Researcher: The target is a DUF1850 domain-containing protein, with this sequence: MALCVLAGGKLAMLAASAFTLAWTHSIEKTAWEEDWQVIPAGLQLVEARVKGSGAGMEPPPDARLEDGWFVWKPDMPAQDRLTLAASGATGAGWTLCAAGECLSLGEDASAPVTVQLCGG

The starting nanobody, numbered sequentially along its chain, is: EVQLVESGGGLVQPGRSLTLSCAASGSTVNYNVMGWYRQAPGKQRELVAAIFLGFTYYADSVKGRFTISRDNAKNSIYLQMNSLRPEDTALYYCARSLTPSIDFDYWGQGTQVTVSS

All structures and binding effects here come from computation rather than measurement.

The first trial is Y31->F in the binder's CDR1. What happens?

Modeller: It is a predicted loss. Y31 lies against target L21, W23, E34, L84 and W94 and hydrogen-bonds to E34. Phenylalanine keeps the ring but lacks the hydroxyl, and the variant cannot be placed reliably, suggesting that this bond matters. The start remains the template, the best design so far, on which each trial builds.

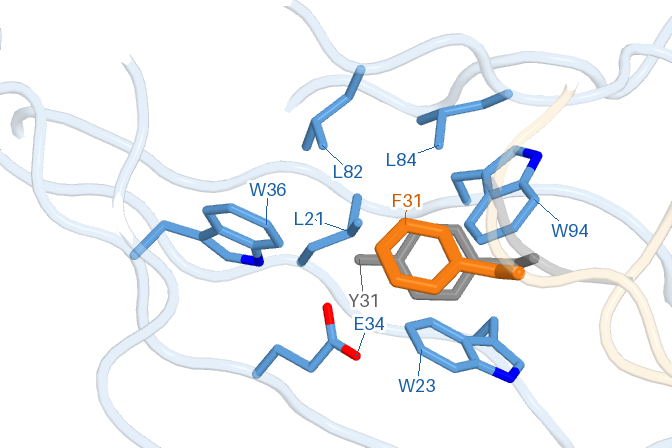
Y31->F near target W23, E34 and W94, with the old side chain gray, the new one orange and target residues blue. Only one of the repeated predictions is pictured each time, with dashes for its possible hydrogen bonds; the text follows the consensus of the predictions, so the two can differ.

Researcher: What about L53->Y in CDR2?

Modeller: The calculation strongly disfavors it. Leucine rests against target W23 and W32, whereas tyrosine yields no dependable pose. A larger, rigid ring may not fit beside those tryptophans.

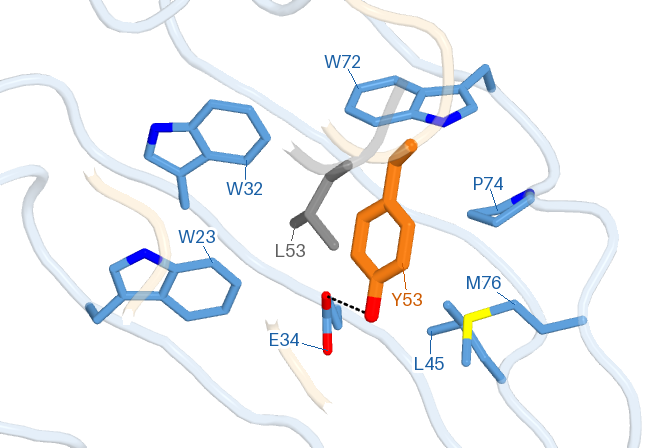
L53->Y with target W23, W32, L45 and W72.

Researcher: How does I102->D in CDR3 fare?

Modeller: Predicted affinity increases, and this becomes the template. Isoleucine only touches target I27, while aspartate keeps that contact and hydrogen-bonds to S26, so a polar group seems to suit this loop. The pose also shifts: binder N30 trades contacts with target L82 and T83 for M76 and Q79, and binder Y31 reaches target W36.

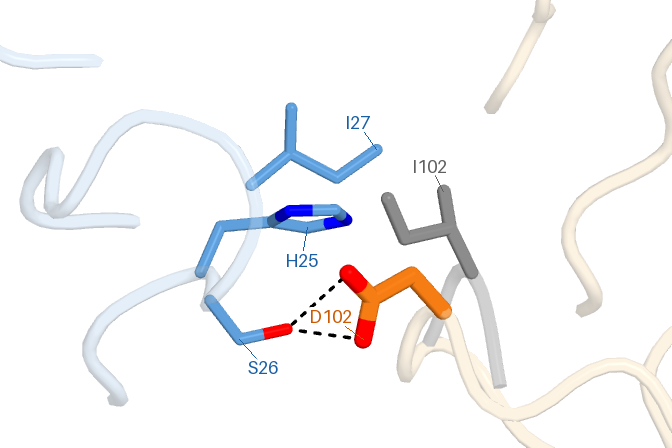
I102->D beside target H25, S26 and I27, with the old binder laid onto the new pose.

Researcher: And Y31->D + L98->I, in CDR1 and CDR3?

Modeller: The pair is predicted to be very damaging. In the template, Y31 bonds to target E34 and nestles against W36, M76 and L82, while binder L98 only grazes target T83. The variant has no reliable placement. Replacing the ring with a negative charge near target E34 is a plausible cause, though neither mutation is tested alone.

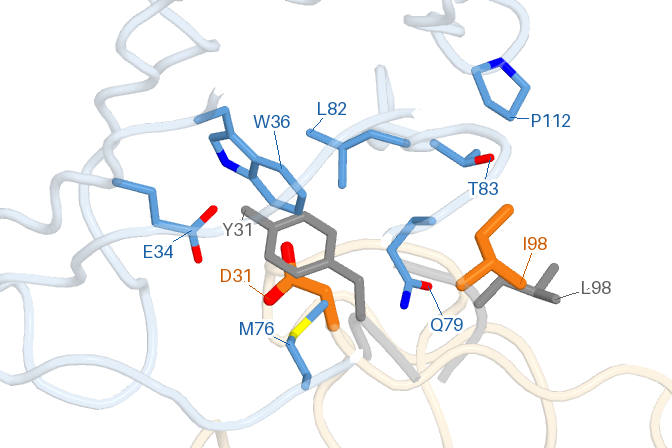
Y31->D + L98->I with target E34, W36, M76, L82 and T83.

Researcher: What comes of V33->T + L98->D, in the same two loops?

Modeller: A predicted gain, and both mutations enter the template. Binder position 33 has no steady contact before or after, and 98 still just brushes target T83, so their own contacts do not explain it. Elsewhere, binder N30 and Y31 add contacts with target Q79, and binder P100 meets target W23.

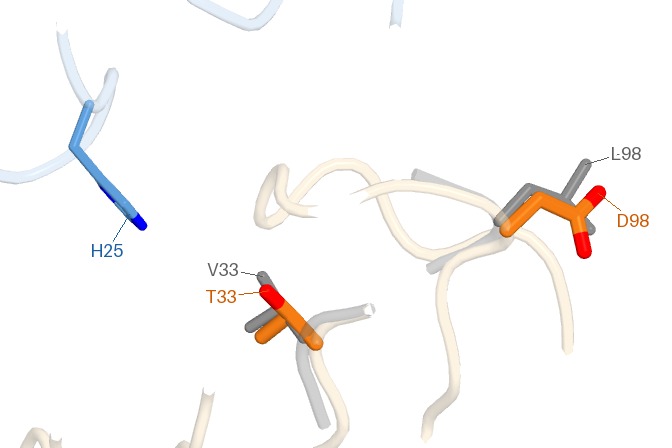
V33->T + L98->D with target H25.

Researcher: What does N30->I + Y31->F do in CDR1?

Modeller: That design is much less likely to bind, by the model. N30 touches target M76, P77 and Q79 and hydrogen-bonds to Q79. Isoleucine still touches Q79, but its backbone bonds to target T83 instead. Binder F31 sits among target L21, W23, L84 and W94 without the bond to E34. Hydrophobic contact apparently cannot replace these polar side chains.

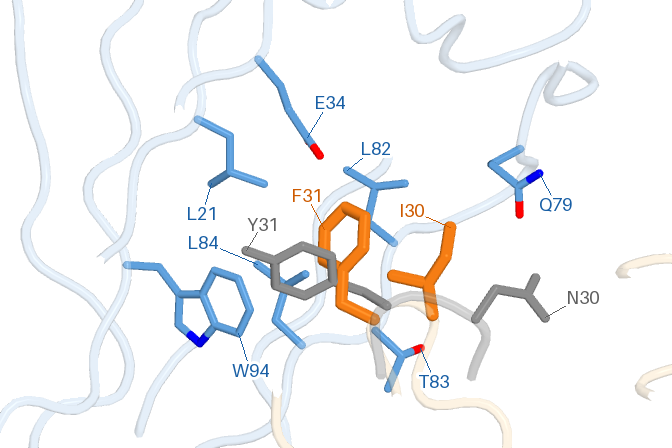
N30->I + Y31->F near target E34, Q79, T83 and W94, with the old binder laid onto the new pose.

Researcher: How about Y58->H + D102->G, in CDR2 and CDR3?

Modeller: Predicted affinity decreases sharply. Y58 leans on target E58, whereas histidine finds no steady partner. Glycine bonds to target S26 through its backbone but gives up the contact with I27. The pose shifts too, taking binder N30 away from target M76 and P77. Either mutation could be responsible.

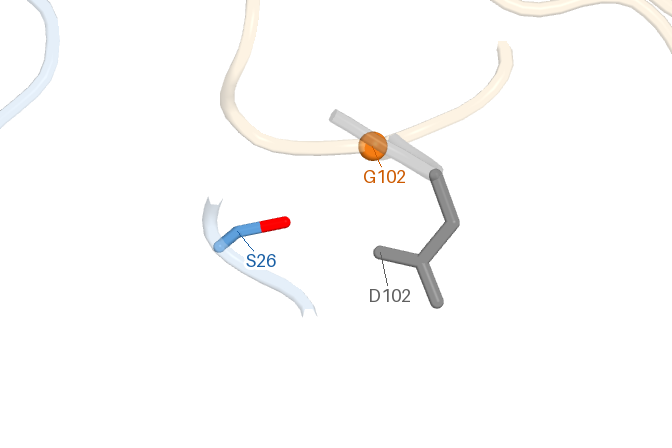
D102->G beside target S26, with the old binder laid onto the new pose.

Researcher: What is the effect of T99->V in CDR3?

Modeller: It is disfavored by the calculation. Threonine lies along target T83, L84 and A85, while valine retains only A85. The two side chains are similar in shape, so the hydroxyl may help position the loop, although it shows no hydrogen bond to the target.

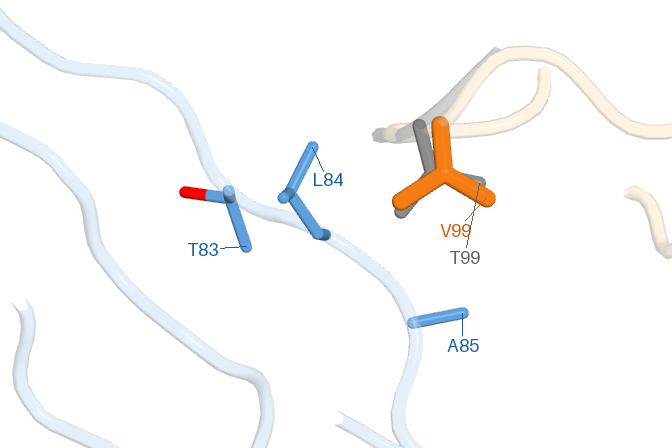
T99->V with target T83, L84 and A85.

Researcher: And D102->N, also in CDR3?

Modeller: That is a predicted loss. Asparagine keeps the contact with target I27 but loses the hydrogen bond to S26, and the pose shifts, with binder N30 returning to target L82. The charged carboxylate is probably a better acceptor here than the neutral amide.

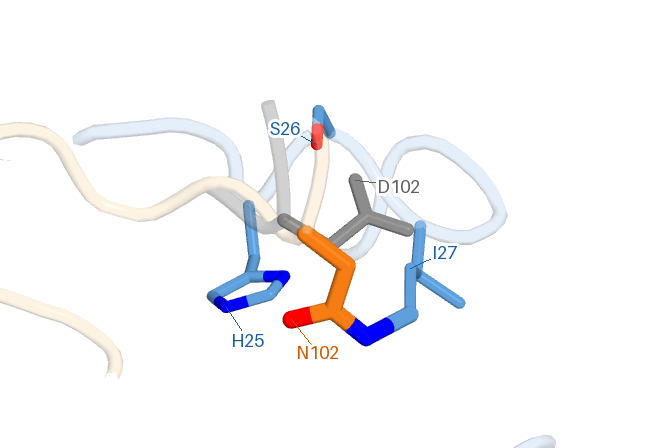
D102->N near target H25, S26 and I27, with the old binder laid onto the new pose.

Researcher: What happens with Y31->P + Y57->D, in CDR1 and CDR2?

Modeller: The model makes binding far less likely. The pair removes the tyrosine bonded to target E34 and another that rests on target G56, and no trustworthy pose emerges. Proline may also distort the CDR1 backbone, but the two mutations' effects cannot be separated.

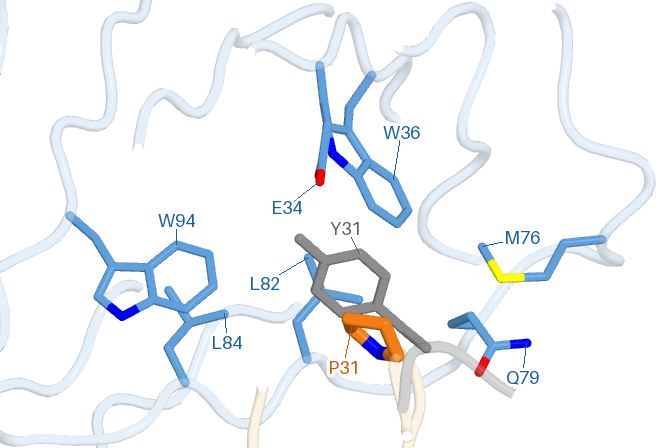
Y31->P near target E34, W36, M76 and L82, with the variant laid onto the earlier design's pose.

Researcher: How does Y31->F + Y58->F compare with the template?

Modeller: It is a large predicted loss. Binder Y31 bonds to target E34 and binder Y58 lies against target E58. With both hydroxyls gone, the complex cannot be modelled with confidence. This agrees with the first trial, although the share due to position 58 is unknown.

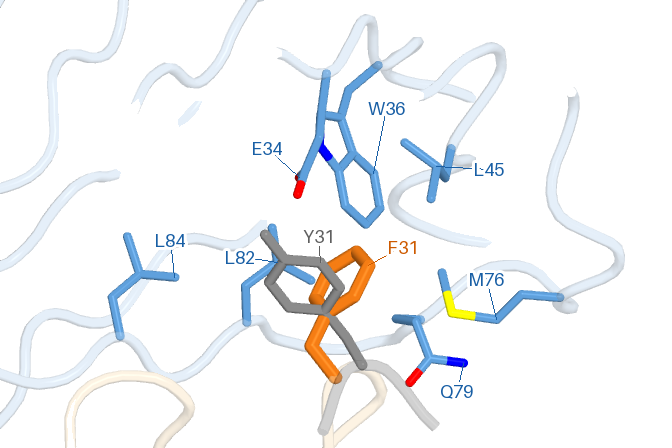
Y31->F near target E34, W36, M76 and L82, with the variant laid onto the earlier design's pose.

Researcher: What about Y31->S alone?

Modeller: It is predicted to be highly damaging. Serine holds none of tyrosine's contacts with target E34, W36, M76, Q79 and L82, and neighboring binder N30 loses contacts as the pose shifts. A hydroxyl alone seems insufficient: the ring probably both fills the hydrophobic space and carries the hydroxyl out to target E34.

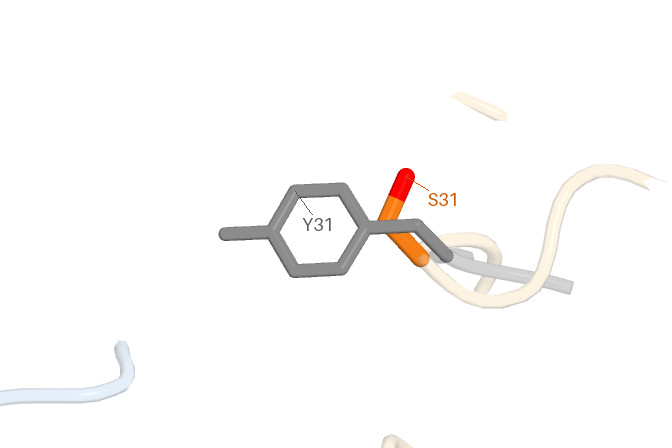
Y31->S, with the old binder laid onto the new pose and no target residue close enough to draw.

Researcher: And V29->I in CDR1?

Modeller: Predicted affinity decreases greatly. Valine only skims target Q79, and isoleucine has no steady contact. Binder N30 loses its hold on Q79, although binder D103 gains a bond to target S87. The extra bulk may act indirectly, by displacing CDR1.

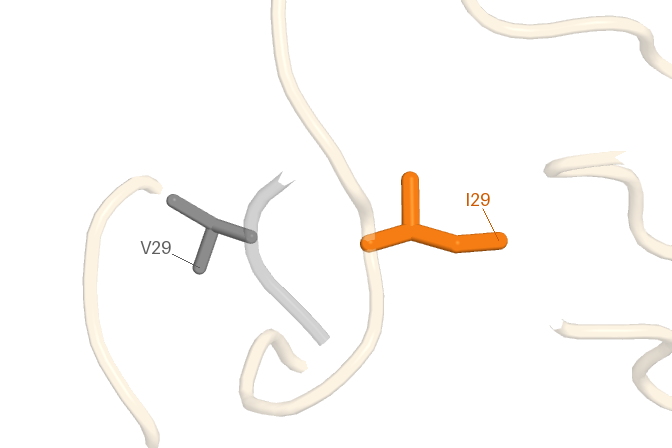
V29->I, with the old binder laid onto the new pose and no target residue near enough to show.

Researcher: What does Y57->R + D102->S give, in CDR2 and CDR3?

Modeller: A predicted loss. Arginine exchanges tyrosine's contact with target G56 for a salt bridge to E28. Serine merely brushes target S26, lacking aspartate's hydrogen bond and its contact with I27, and the pose shifts. The salt bridge apparently does not make up for what the pair gives away.

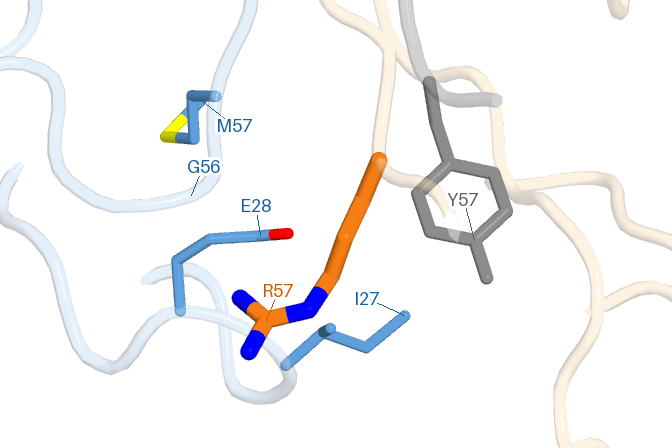
Y57->R with target I27, E28, G56 and M57.

Researcher: How does P100->M in CDR3 turn out?

Modeller: The calculation disfavors it. Proline sits against target W23 and W94, which methionine hardly reaches. Binder F52 also loses target W23, and binder D102 loses target S26 and I27. Proline's compact ring may both suit the tryptophan faces and hold CDR3 in shape.

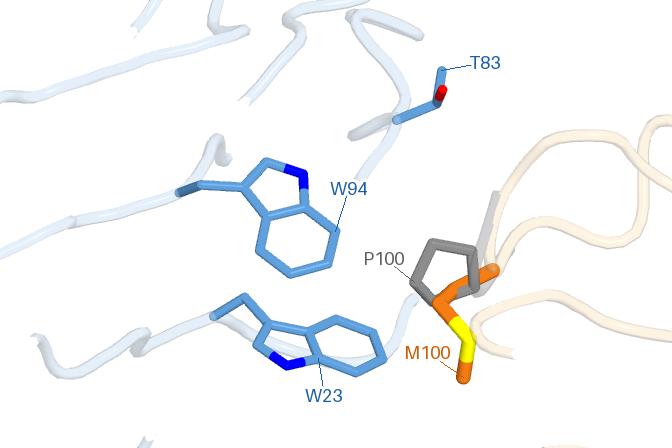
P100->M with target W23, T83 and W94.

Researcher: What about F52->Y + G54->I in CDR2?

Modeller: This variant is much less likely to bind, by the model. Tyrosine keeps phenylalanine's contacts with target W23 and W32 and adds a bond to E34. Isoleucine presses against target P60 and W72, where glycine only grazes E58, P59 and P60. These local additions do not explain the result, but binder N30 loses contacts with target M76, P77 and Q79, so the added bulk may unseat CDR1.

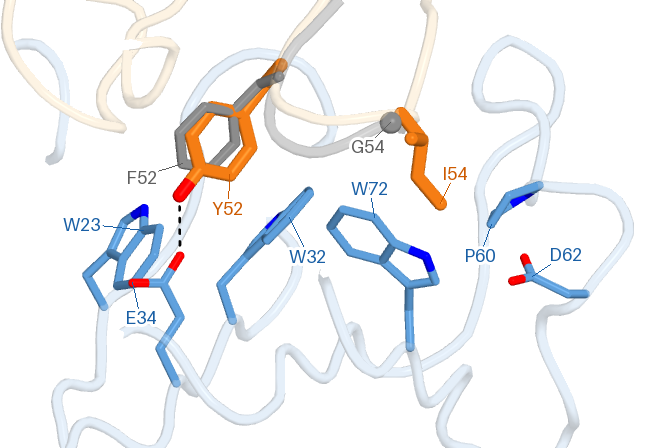
F52->Y + G54->I with target W23, W32, E34, P60 and W72.

Researcher: And F52->V + D102->G, in CDR2 and CDR3?

Modeller: The predicted loss is large. Valine keeps target W32 but not W23, and glycine has only faint contact with target H25, S26 and I27 in place of aspartate's bond. Binder S101 picks up backbone bonding to S26, yet binder N30 again loses contacts. Both smaller residues may contribute.

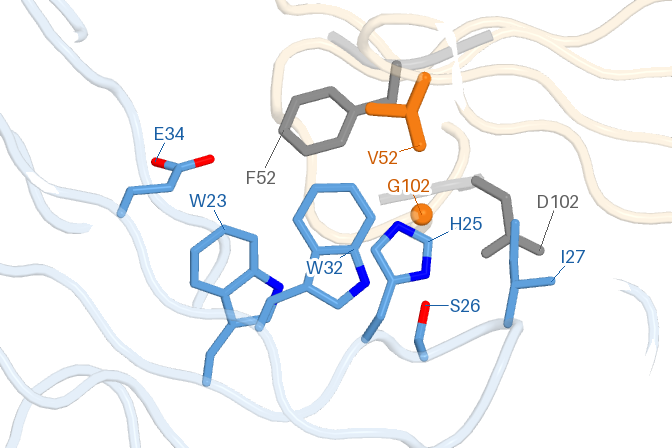
F52->V + D102->G with target W23, H25, S26, I27 and W32.

Researcher: What happens with L53->I + F55->V in CDR2?

Modeller: The pair is predicted to be advantageous and joins the template. Isoleucine keeps leucine's contacts with target L45 and P74 and its backbone bond to W72, and adds packing against W32 and W72. Valine retains target W32, M57 and W72 while giving up phenylalanine's contacts with V50, E58, P59 and P60. The two branched side chains may fit the tryptophans more snugly, though neither can be credited alone.

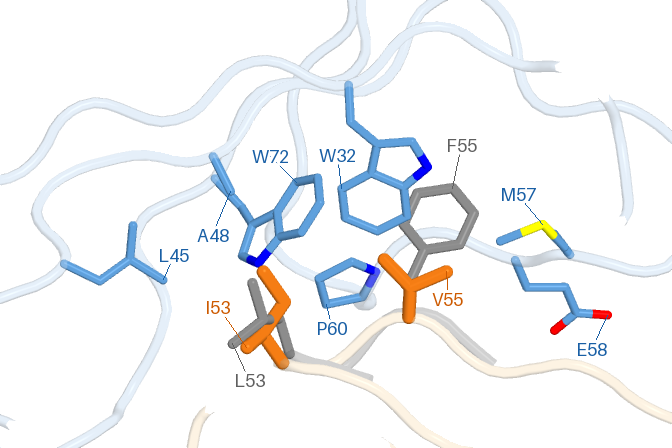
L53->I + F55->V with target W32, L45, M57 and W72.

Researcher: Which design ranks highest overall?

Modeller: That one, which carries V33->T + L53->I + F55->V + L98->D + I102->D. By the model it is far more likely to bind than the start, and its interface is predicted with confidence. Its sequence is: EVQLVESGGGLVQPGRSLTLSCAASGSTVNYNTMGWYRQAPGKQRELVAAIFIGVTYYADSVKGRFTISRDNAKNSIYLQMNSLRPEDTALYYCARSDTPSDDFDYWGQGTQVTVSS

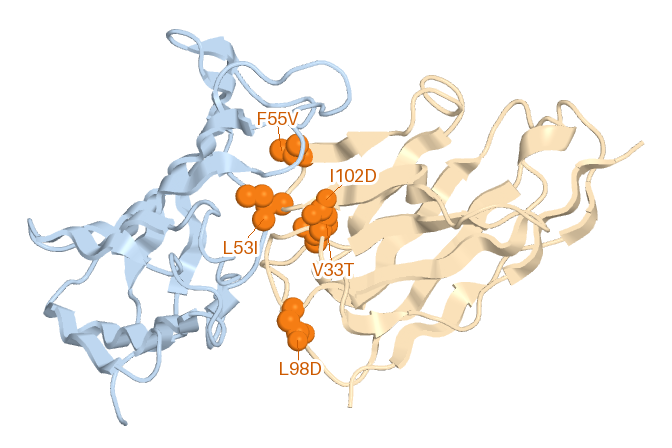
The whole final complex, with the target pale blue, the binder pale orange and the side chains that differ from the start as orange spheres.

Researcher: What does this target want from a binder?

Modeller: In CDR1, the predictions favor tyrosine at 31, with its ring against target W36, M76 and L82 and its hydroxyl bonded to E34. Beside it they favor an asparagine at 30 that bonds to target Q79, and valine over isoleucine at 29.

In CDR2 they favor hydrophobic side chains fitted to target W23, W32 and W72: phenylalanine at 52, with isoleucine at 53 and valine at 55 as a pair. The best design also keeps G54, and its T56 and Y58 make backbone bonds to target E58 and G56.

In CDR3 they favor threonine at 99 along target T83 to A85, proline at 100 against target W23 and W94, and aspartate at 102 by target S26 and I27, although only its I27 contact appears in the final model.

They argue against replacing binder Y31, putting a bulky ring at 53, or exchanging T99 or D102 for look-alikes. They also warn against judging a mutation by its new contacts alone, since several disfavored variants add a hydrogen bond or salt bridge while binder N30 loses its grip on target Q79.